Engineer: The target is a HypC/HybG/HupF family hydrogenase formation chaperone.
Target sequence: MCLAFPARLVELGPDGHEGVVELWGVKRKVSLALVDKSKLIPGRTYVVVHAGFAISILDEEEAKRTLELLDEVLAEARSA
Starting antibody Fv: VH: QVQLQQSGAELVKPGASVKLSCKASGYSILSGSMNWVRQRPEQGLEWIGWIQSFFGETQYNEKFKGKATLTTDTSSSTAYMQLSRLTSEDSAVYFCARLNMVDDREYWGQGTLVTVSA VL: DIVMTQSPATLSVTPGDRVSLSCRASQSIGQLLHWYQQKSHESPRLLIKYASQLESGIPSRFSGSGSGSDFTLSINSVEPEDVGVYYCQNYYSTPYTFGAGTKLELK

Predicted starting complex, target first:
Amino acid sequence: MCLAFPARLVELGPDGHEGVVELWGVKRKVSLALVDKSKLIPGRTYVVVHAGFAISILDEEEAKRTLELLDEVLAEARSA
Amino acid sequence: QVQLQQSGAELVKPGASVKLSCKASGYSILSGSMNWVRQRPEQGLEWIGWIQSFFGETQYNEKFKGKATLTTDTSSSTAYMQLSRLTSEDSAVYFCARLNMVDDREYWGQGTLVTVSA
Amino acid sequence: DIVMTQSPATLSVTPGDRVSLSCRASQSIGQLLHWYQQKSHESPRLLIKYASQLESGIPSRFSGSGSGSDFTLSINSVEPEDVGVYYCQNYYSTPYTFGAGTKLELK
């Protein structure tokens, strides 16, 4: 899983099979077929997205750490 | 410390173009999105568009397509908005705002006044 | 475009009052609604994101509620520093339109 990214679930489709996620303001449709739909809360839940699928659910602490790590990597790459 | 520093006021003639700048410090300009908002005295806030540099994506309010062009320069950590074919209706304060940051905060510039006067 | 309708246009209050500001979207936007405060001669400040999530650093007297097309910003005890204009914003789809604002003033 080489380029999976964390994203916030912002919309849940009517039957829960699809949703909309957001990272840094970019919204994308994703399939929710691979995750436990009972744990999805639009506006709060973060997921890991790969190849158009949500492949796992992050708790809030994991999501914040992952996003902070991404920002640190981007900041270090620019300062080099 | 995240800051957005916008360029100074502009006084321009109808038909001209102007390029406004918004310099970011703190987090990488590649993260979050840079949004632009116009405020005319009687019409409140108008969303112009956003640019996201990591994904290379822009979105515009259709009202501003052809009027506004959003770009970024990652080496100077600066976002730009070029406004073309200015008319008196474009006289306003223009804000940049950095949204969707990792700390869940929004950051706003101080605004740039553009006055279009014959 | 999604039209955001705010009411009332102006709300005159006494410090300590509990107030509610209304925002209605022209279609369902789920919870994708933000609230901003703008004080005179300042940039807008985010108060509430995603209808109900209080922004870091915003006093807890502010709260947001609603989903779908009807939303409310509440201030449970107004302070003099709360004077200003309050805007709701559609964050469901571009253009991310704002309402016309509610002006909160003392007295």
């Amino acid at each position: 899983m080489c380029l999976a990214f964390p994203a916030r679930l912002v919309e849940l489709g009517p039957d829960g099979h699809e949703g909309v996620v957001e990272l840094w303001g970019v919204k994308r449709k994703v399939s929710l077929a691979l995750v436990d739909k009972s744990k999805l809360i639009p506006g709060r839940t973060y997921v890991v997205v790969h190849a158009g699928f949500a492949i796992s659910i992050l708790d809030e602490e994991e999501a914040k750490r992952t996003l902070e790590l991404l920002d640190e990597v981007l900041a270090e790459a620019r300062s080099a | 410390q995240v800051q957005l520093q916008q360029s100074g006021a502009e006084l321009v003639k109808p038909g001209a173009s102007v390029k406004l700048s918004c310099k970011a410090s703190g987090y990488s300009i590649l993260s979050g999105s840079m949004n632009w908002v116009r405020q005319r005295p009687e019409q409140g806030l108008e969303w112009i568009g956003w640019i996201q540099s990591f994904f290379g994506e822009t979105q515009y309010n259709e009202k501003f397509k052809g009027k506004a062009t959003l770009t970024t320069d990652t080496s100077s950590s600066t976002a730009y908005m070029q406004l073309s074919r200015l008319t008196s209706e474009d006289s306003a304060v223009y804000f940049c705002a950095r949204l969707n940051m990792v700390d869940d905060r929004e950051y706003w510039g101080q605004g740039t006044l553009v006055t279009v006067s014959a | 475009d999604i039209v955001m309708t705010q009411s009332p246009a102006t709300l005159s209050v006494t410090p300590g009052d509990r107030v509610s500001l209304s925002c209605r979207a022209s279609q369902s936007i789920g919870q994708l609604l933000h609230w901003y405060q703008q004080k005179s001669h300042e940039s807008p400040r985010l108060l509430i994101k995603y209808a109900s999530q209080l922004e870091s650093g915003i006093p807890s007297r502010f709260s947001g509620s609603g989903s779908g097309s009807d939303f409310t910003l509440s201030i449970n005890s107004v302070e003099p520093e709360d004077v200003g204009v309050y805007y709701c914003q559609n964050y469901y789809s571009t253009p991310y339109t704002f309402g016309a604002g509610t002006k909160l003033e003392l007295k």

Analyst: All structures and binding changes here are computed, and none is confirmed by measurement.

Engineer: Numbering each chain sequentially, with target residues unprefixed, what does H:F55V + L:S52W do?

Analyst: Predicted binding is reduced. H:Phe55 rests against Leu23 and Val26, whereas valine only grazes Val26. L:Trp52 adds packing on Arg44. The lost hydrophobic cover may outweigh that gain, though the pair leaves the cause open.

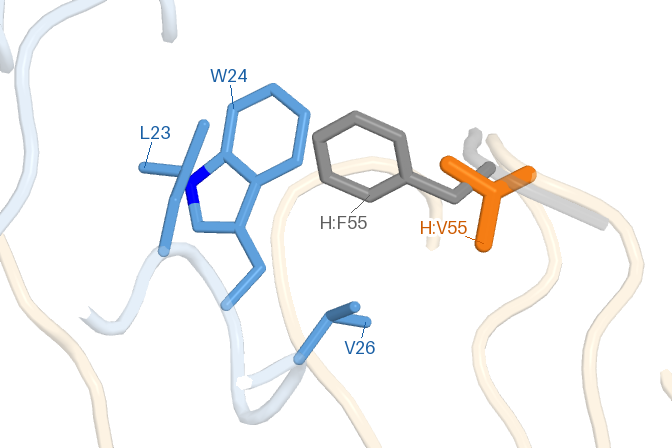
H:F55V beside Leu23, Trp24 and Val26, with the old side chain gray, the new one orange and target residues blue. These views use one predicted model apiece and draw its polar contacts as dashes; some don't hold up in repeat predictions, and the text doesn't count them.

Engineer: And H:L30F + L:Y91R?

Analyst: The modelled interface deteriorates. H:Phe30 keeps the Leu74 contact and reaches Arg78. However, L:Tyr91 packs against and hydrogen-bonds to both Glu22 and Lys27, while arginine merely brushes Lys27. That loss is the likelier cause.

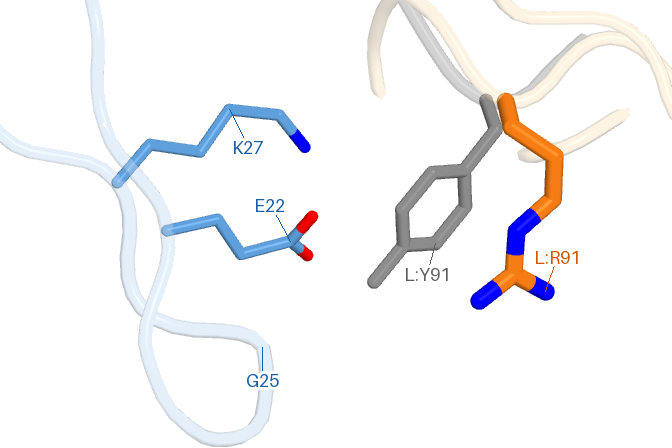
L:Y91R with Glu22, Gly25 and Lys27.

Engineer: What about L:L32K + L:S52R?

Analyst: Predicted binding is essentially unchanged, and the parent stays. L:Lys32 gives up leucine's packing on Val10 and sits near the like-charged Arg8, while L:Arg52 finds no steady partner. New contacts from H:Phe54 to Leu3 and H:Phe55 to Phe5 may compensate.

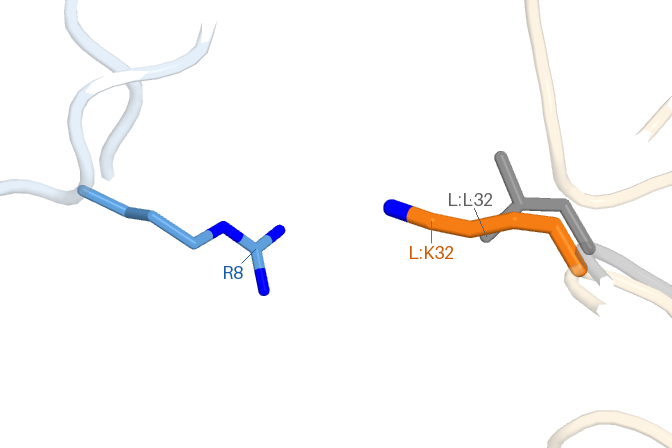
L:L32K near Arg8, with the old binder laid onto the new pose.

Engineer: How does H:E57D fare?

Analyst: It is computed to be strongly unfavorable. Both acids form a salt bridge with Arg28, so the contacts don't explain the drop. Aspartate's shorter reach might strain the arrangement.

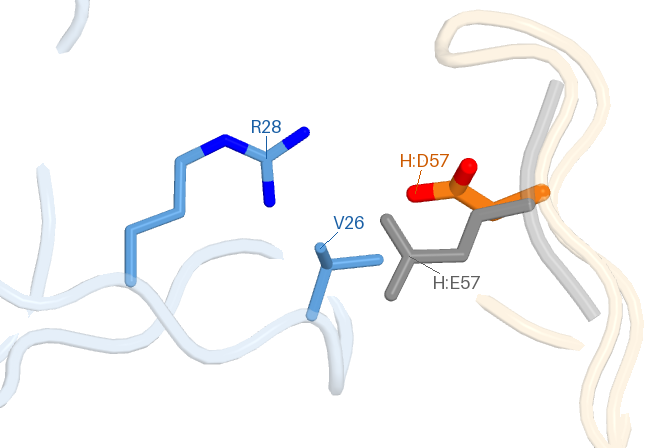
H:E57D with Val26 and Arg28.

Engineer: What happens with H:N100Y?

Analyst: The modelled interface improves, making this the parent. In CDR-H3, asparagine packs on Trp24 and Gly25 and bonds to the Gly25 backbone. Tyrosine instead hydrogen-bonds to the helix residue Asp71, and neighboring H:Met101 settles against Leu23 and Trp24. Reaching the helix may be the advantage.

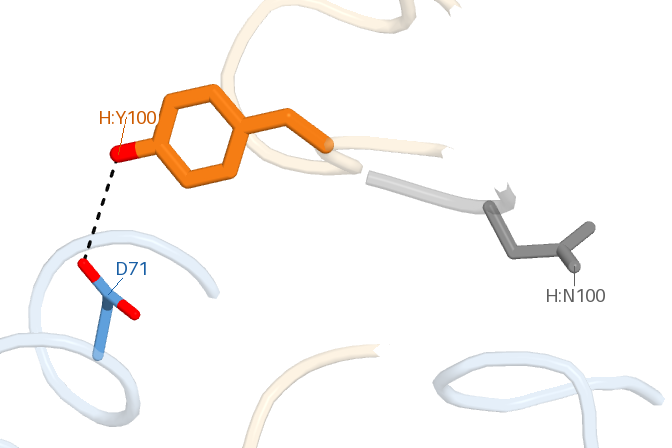
H:N100Y near Asp71, with the old binder laid onto the new pose.

Engineer: And H:D104M + L:Y91D?

Analyst: The pair is predicted to be very harmful. The complex cannot be placed reliably, so new contacts are unknown. The replacements remove the acid paired with Arg8 and the ring lying against Glu22 and Lys27; either could matter.

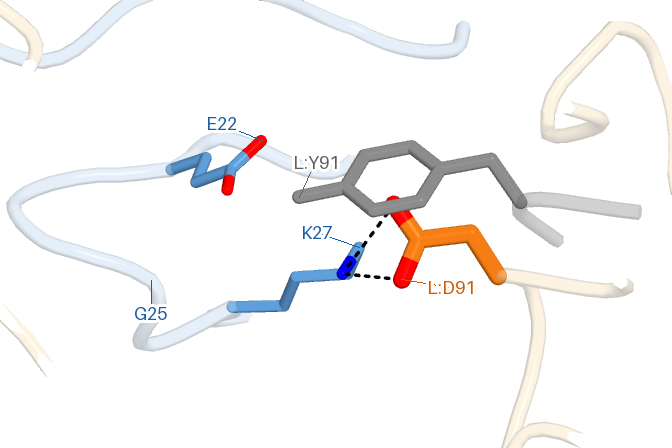
L:Y91D with Glu22, Gly25 and Lys27.

Engineer: What does L:Y50R do?

Analyst: It is inferior by the score. This CDR-L2 tyrosine lies against Arg8, Val10 and Gly43 and hydrogen-bonds to Glu22. Arginine loses those contacts and brings positive charge near Arg8, suggesting both poorer packing and repulsion.

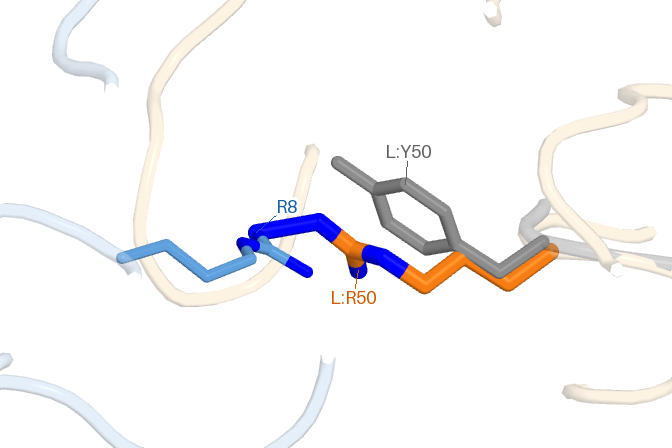
L:Y50R near Arg8, with the old binder laid onto the new pose.

Engineer: How about H:D104W?

Analyst: Predicted binding is sharply reduced. Tryptophan packs on Tyr46 and Leu67 but gives up the Arg8 salt bridge, and the bond from H:Tyr100 to Asp71 also disappears. Hydrophobic bulk seems a poor substitute for charge here.

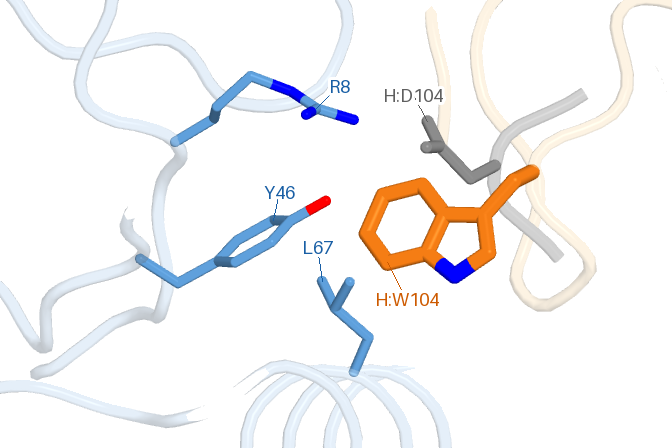
H:D104W with Arg8, Tyr46 and Leu67.

Engineer: What comes of H:S28T + L:L32F + L:Q53R?

Analyst: The modelled interface deteriorates badly. H:Thr28 gains packing on Leu74 and Ala75, and L:Phe32 extends from Val10 to Glu11. L:Arg53 keeps glutamine's bond to the Gly43 backbone but sits near Arg8 and Arg44. Repulsion is plausible, although this round doesn't isolate it.

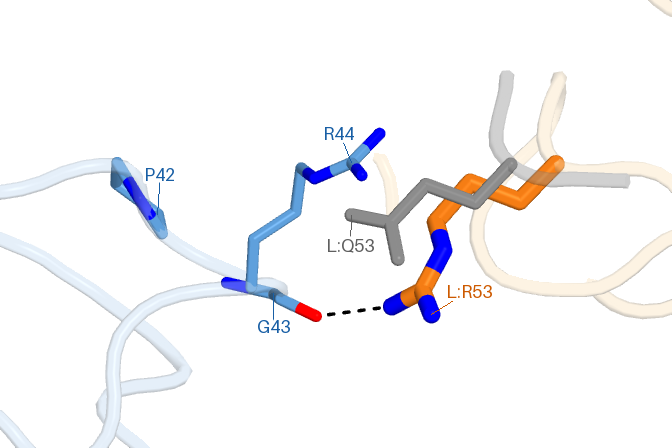
L:Q53R with Pro42, Gly43 and Arg44.

Engineer: And H:F55Y?

Analyst: It is computed to be unfavorable. The ring still meets Leu23 and Val26 but loses Trp24. The added hydroxyl may fit this hydrophobic patch poorly.

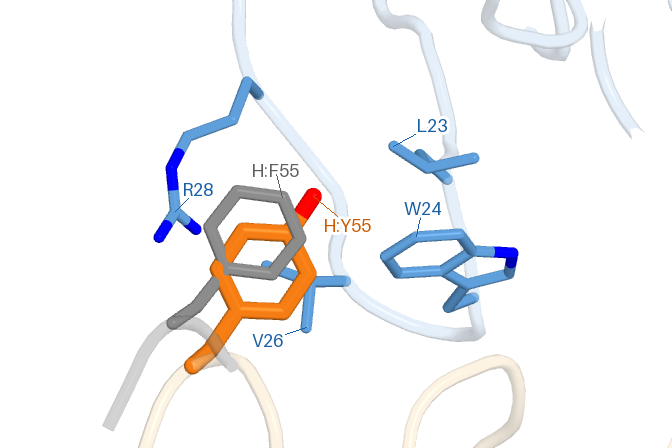
H:F55Y with Leu23, Trp24, Val26 and Arg28.

Engineer: What about H:S31T + L:Q53N?

Analyst: Predicted binding is improved, and both are carried forward. H:Thr31 keeps serine's Asp71 hydrogen bond and Trp24 packing, and adds packing on Asp71 and Leu74, probably through its methyl group. L:Asn53 retains the Gly43 backbone bond and gains one to Arg44. Either may supply the benefit, which comes despite H:Tyr100 losing its Asp71 bond.

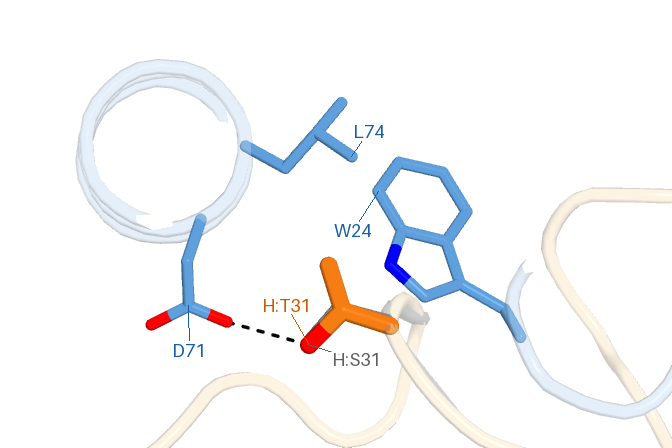
H:S31T with Trp24, Asp71 and Leu74.

Engineer: How does H:I29Q turn out?

Analyst: It is predicted to be harmful. Isoleucine has no steady target contact, and glutamine gains a hydrogen bond to Arg78. Yet the backbone bond between H:Ser33 and Trp24 is lost, so isoleucine may support the shape of CDR-H1.

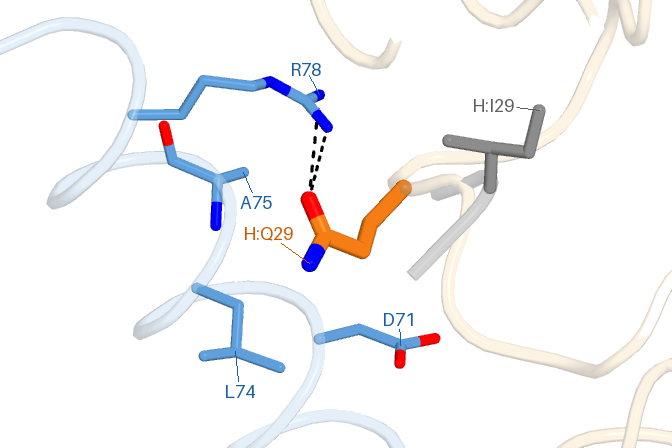
H:I29Q with Asp71, Leu74, Ala75 and Arg78, the old binder laid onto the new pose.

Engineer: What does H:Y27G + L:Y50F + L:Y92R do?

Analyst: The combination is superior by the score and becomes the parent. H:Gly27 removes a ring that only skims the helix. L:Phe50 keeps its packing on Arg8, Val10 and Gly43 without the Glu22 bond. L:Arg92 turns a marginal contact with Glu11 into a salt bridge, and H:Tyr100 regains Asp71. The new charge pair is an appealing explanation, but no replacement earns the credit alone.

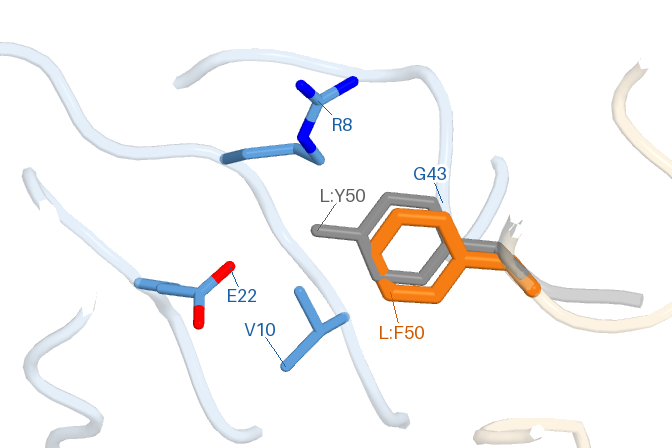
L:Y50F with Arg8, Val10, Glu22 and Gly43.

Engineer: And H:E57W + L:Y96E?

Analyst: Together they are computed to be highly unfavorable. H:Trp57 keeps the Val26 contact but cannot form the Arg28 salt bridge. L:Glu96 loses tyrosine's hydrogen bond to Lys27 and hardly reaches it, despite their opposite charges.

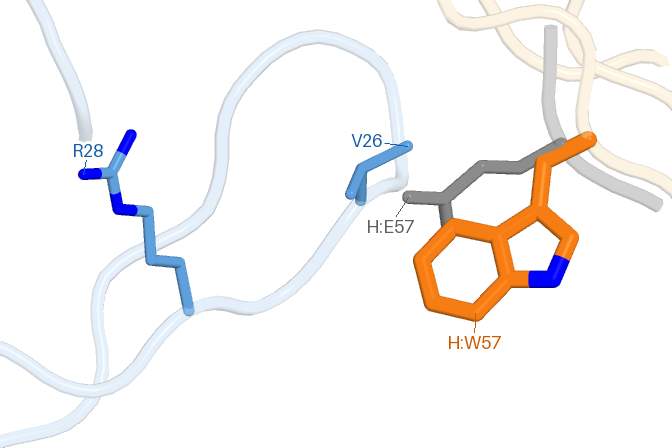
H:E57W with Val26 and Arg28.

Engineer: What happens with L:L32Y + L:Y96W?

Analyst: Predicted binding is greatly reduced. L:Tyr32 gains a bond to the Val10 backbone but loses Glu11, while L:Trp96 drops the Lys27 bond. L:Phe50 also comes away from Val10 and Gly43, so the larger side chains may disturb the light chain's fit.

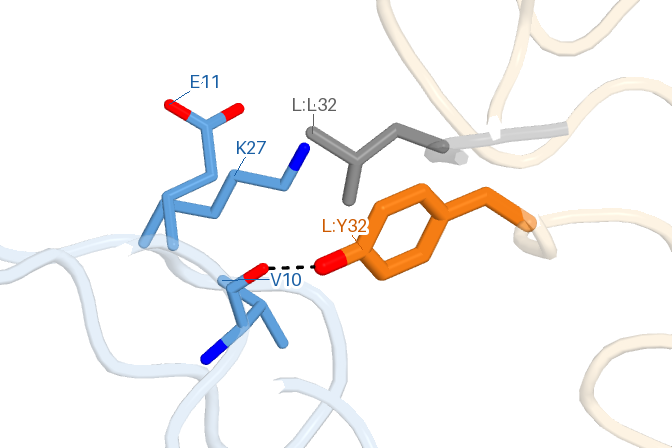
L:L32Y with Val10, Glu11 and Lys27.

Engineer: How about H:D104Q?

Analyst: The modelled interface deteriorates. Glutamine hydrogen-bonds to Arg8 and Tyr46, but the salt bridge is gone. As with tryptophan, added contacts apparently fail to make up for the negative charge.

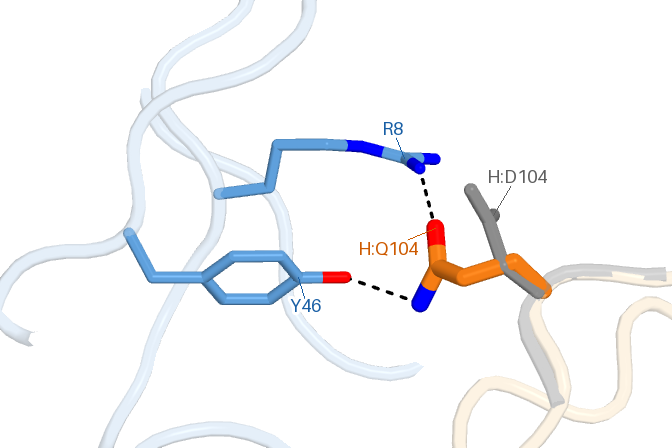
H:D104Q with Arg8 and Tyr46.

Engineer: And H:S33G + L:N53D?

Analyst: The pair is inferior by the score. H:Gly33 preserves the backbone bond with Trp24. L:Asp53 forms a salt bridge with Arg44 but loses asparagine's packing there and its bond to the Gly43 backbone. That trade or glycine's flexibility could be responsible.

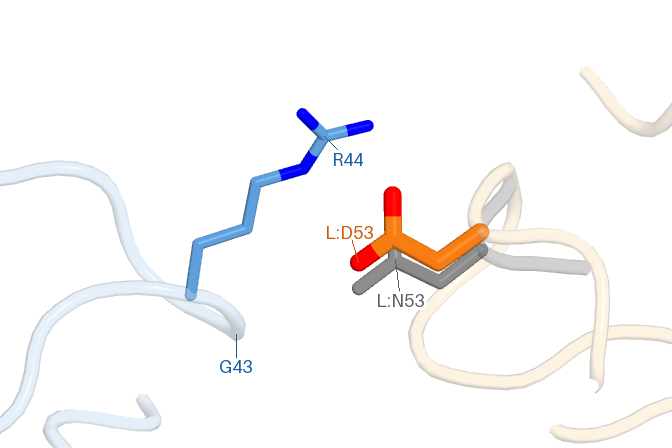
L:N53D with Gly43 and Arg44.

Engineer: Which design is best overall?

Analyst: The one carrying H:Y27G + H:S31T + H:N100Y + L:Y50F + L:Q53N + L:Y92R. Its predicted binding is greatly improved over the start, and its modelled interface is confident.
Final sequence: VH: QVQLQQSGAELVKPGASVKLSCKASGGSILTGSMNWVRQRPEQGLEWIGWIQSFFGETQYNEKFKGKATLTTDTSSSTAYMQLSRLTSEDSAVYFCARLYMVDDREYWGQGTLVTVSA VL: DIVMTQSPATLSVTPGDRVSLSCRASQSIGQLLHWYQQKSHESPRLLIKFASNLESGIPSRFSGSGSGSDFTLSINSVEPEDVGVYYCQNYRSTPYTFGAGTKLELK

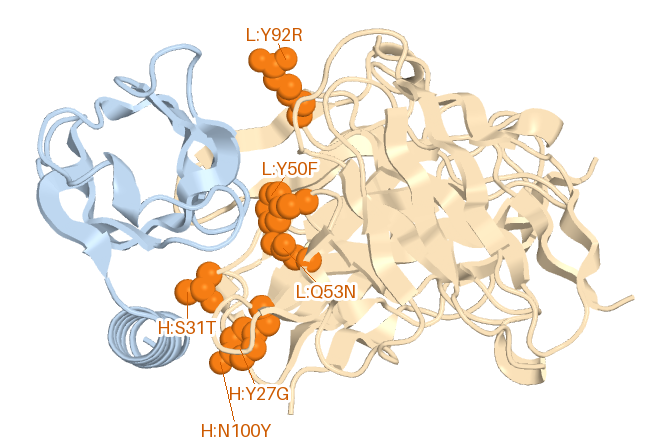
The whole final complex, with the target pale blue, the binder pale orange and side chains that differ from the start as orange spheres.

Engineer: So what does this target want from a binder?

Analyst: The predictions favor hydrophobic cover over Leu23, Trp24 and Val26, supplied by H:Trp50, H:Phe54, H:Phe55 and H:Met101. On the helix, they favor hydrogen-bond donors for Asp71, namely H:Thr31 and H:Tyr100, with nonpolar packing on Leu67 and Leu74.

They also favor specific charge pairs: H:Asp104 with Arg8, H:Glu57 with Arg28, and L:Arg92 with Glu11. The light chain does best with an aromatic ring at L:50, tyrosines at L:91 and L:96 against Lys27, and a neutral amide at L:53 for Gly43 and Arg44. Several of these preferences rest on combined replacements and are less certain.

The predictions argue against shortening H:Glu57, neutralizing H:Asp104, adding a hydroxyl to H:Phe55 or making H:Ile29 polar. Arginine near Arg8 at L:50 or L:53 also looks best avoided, although lysine at L:32 is tolerated in its pair. A new contact is no guarantee of better predicted binding when it displaces an established one.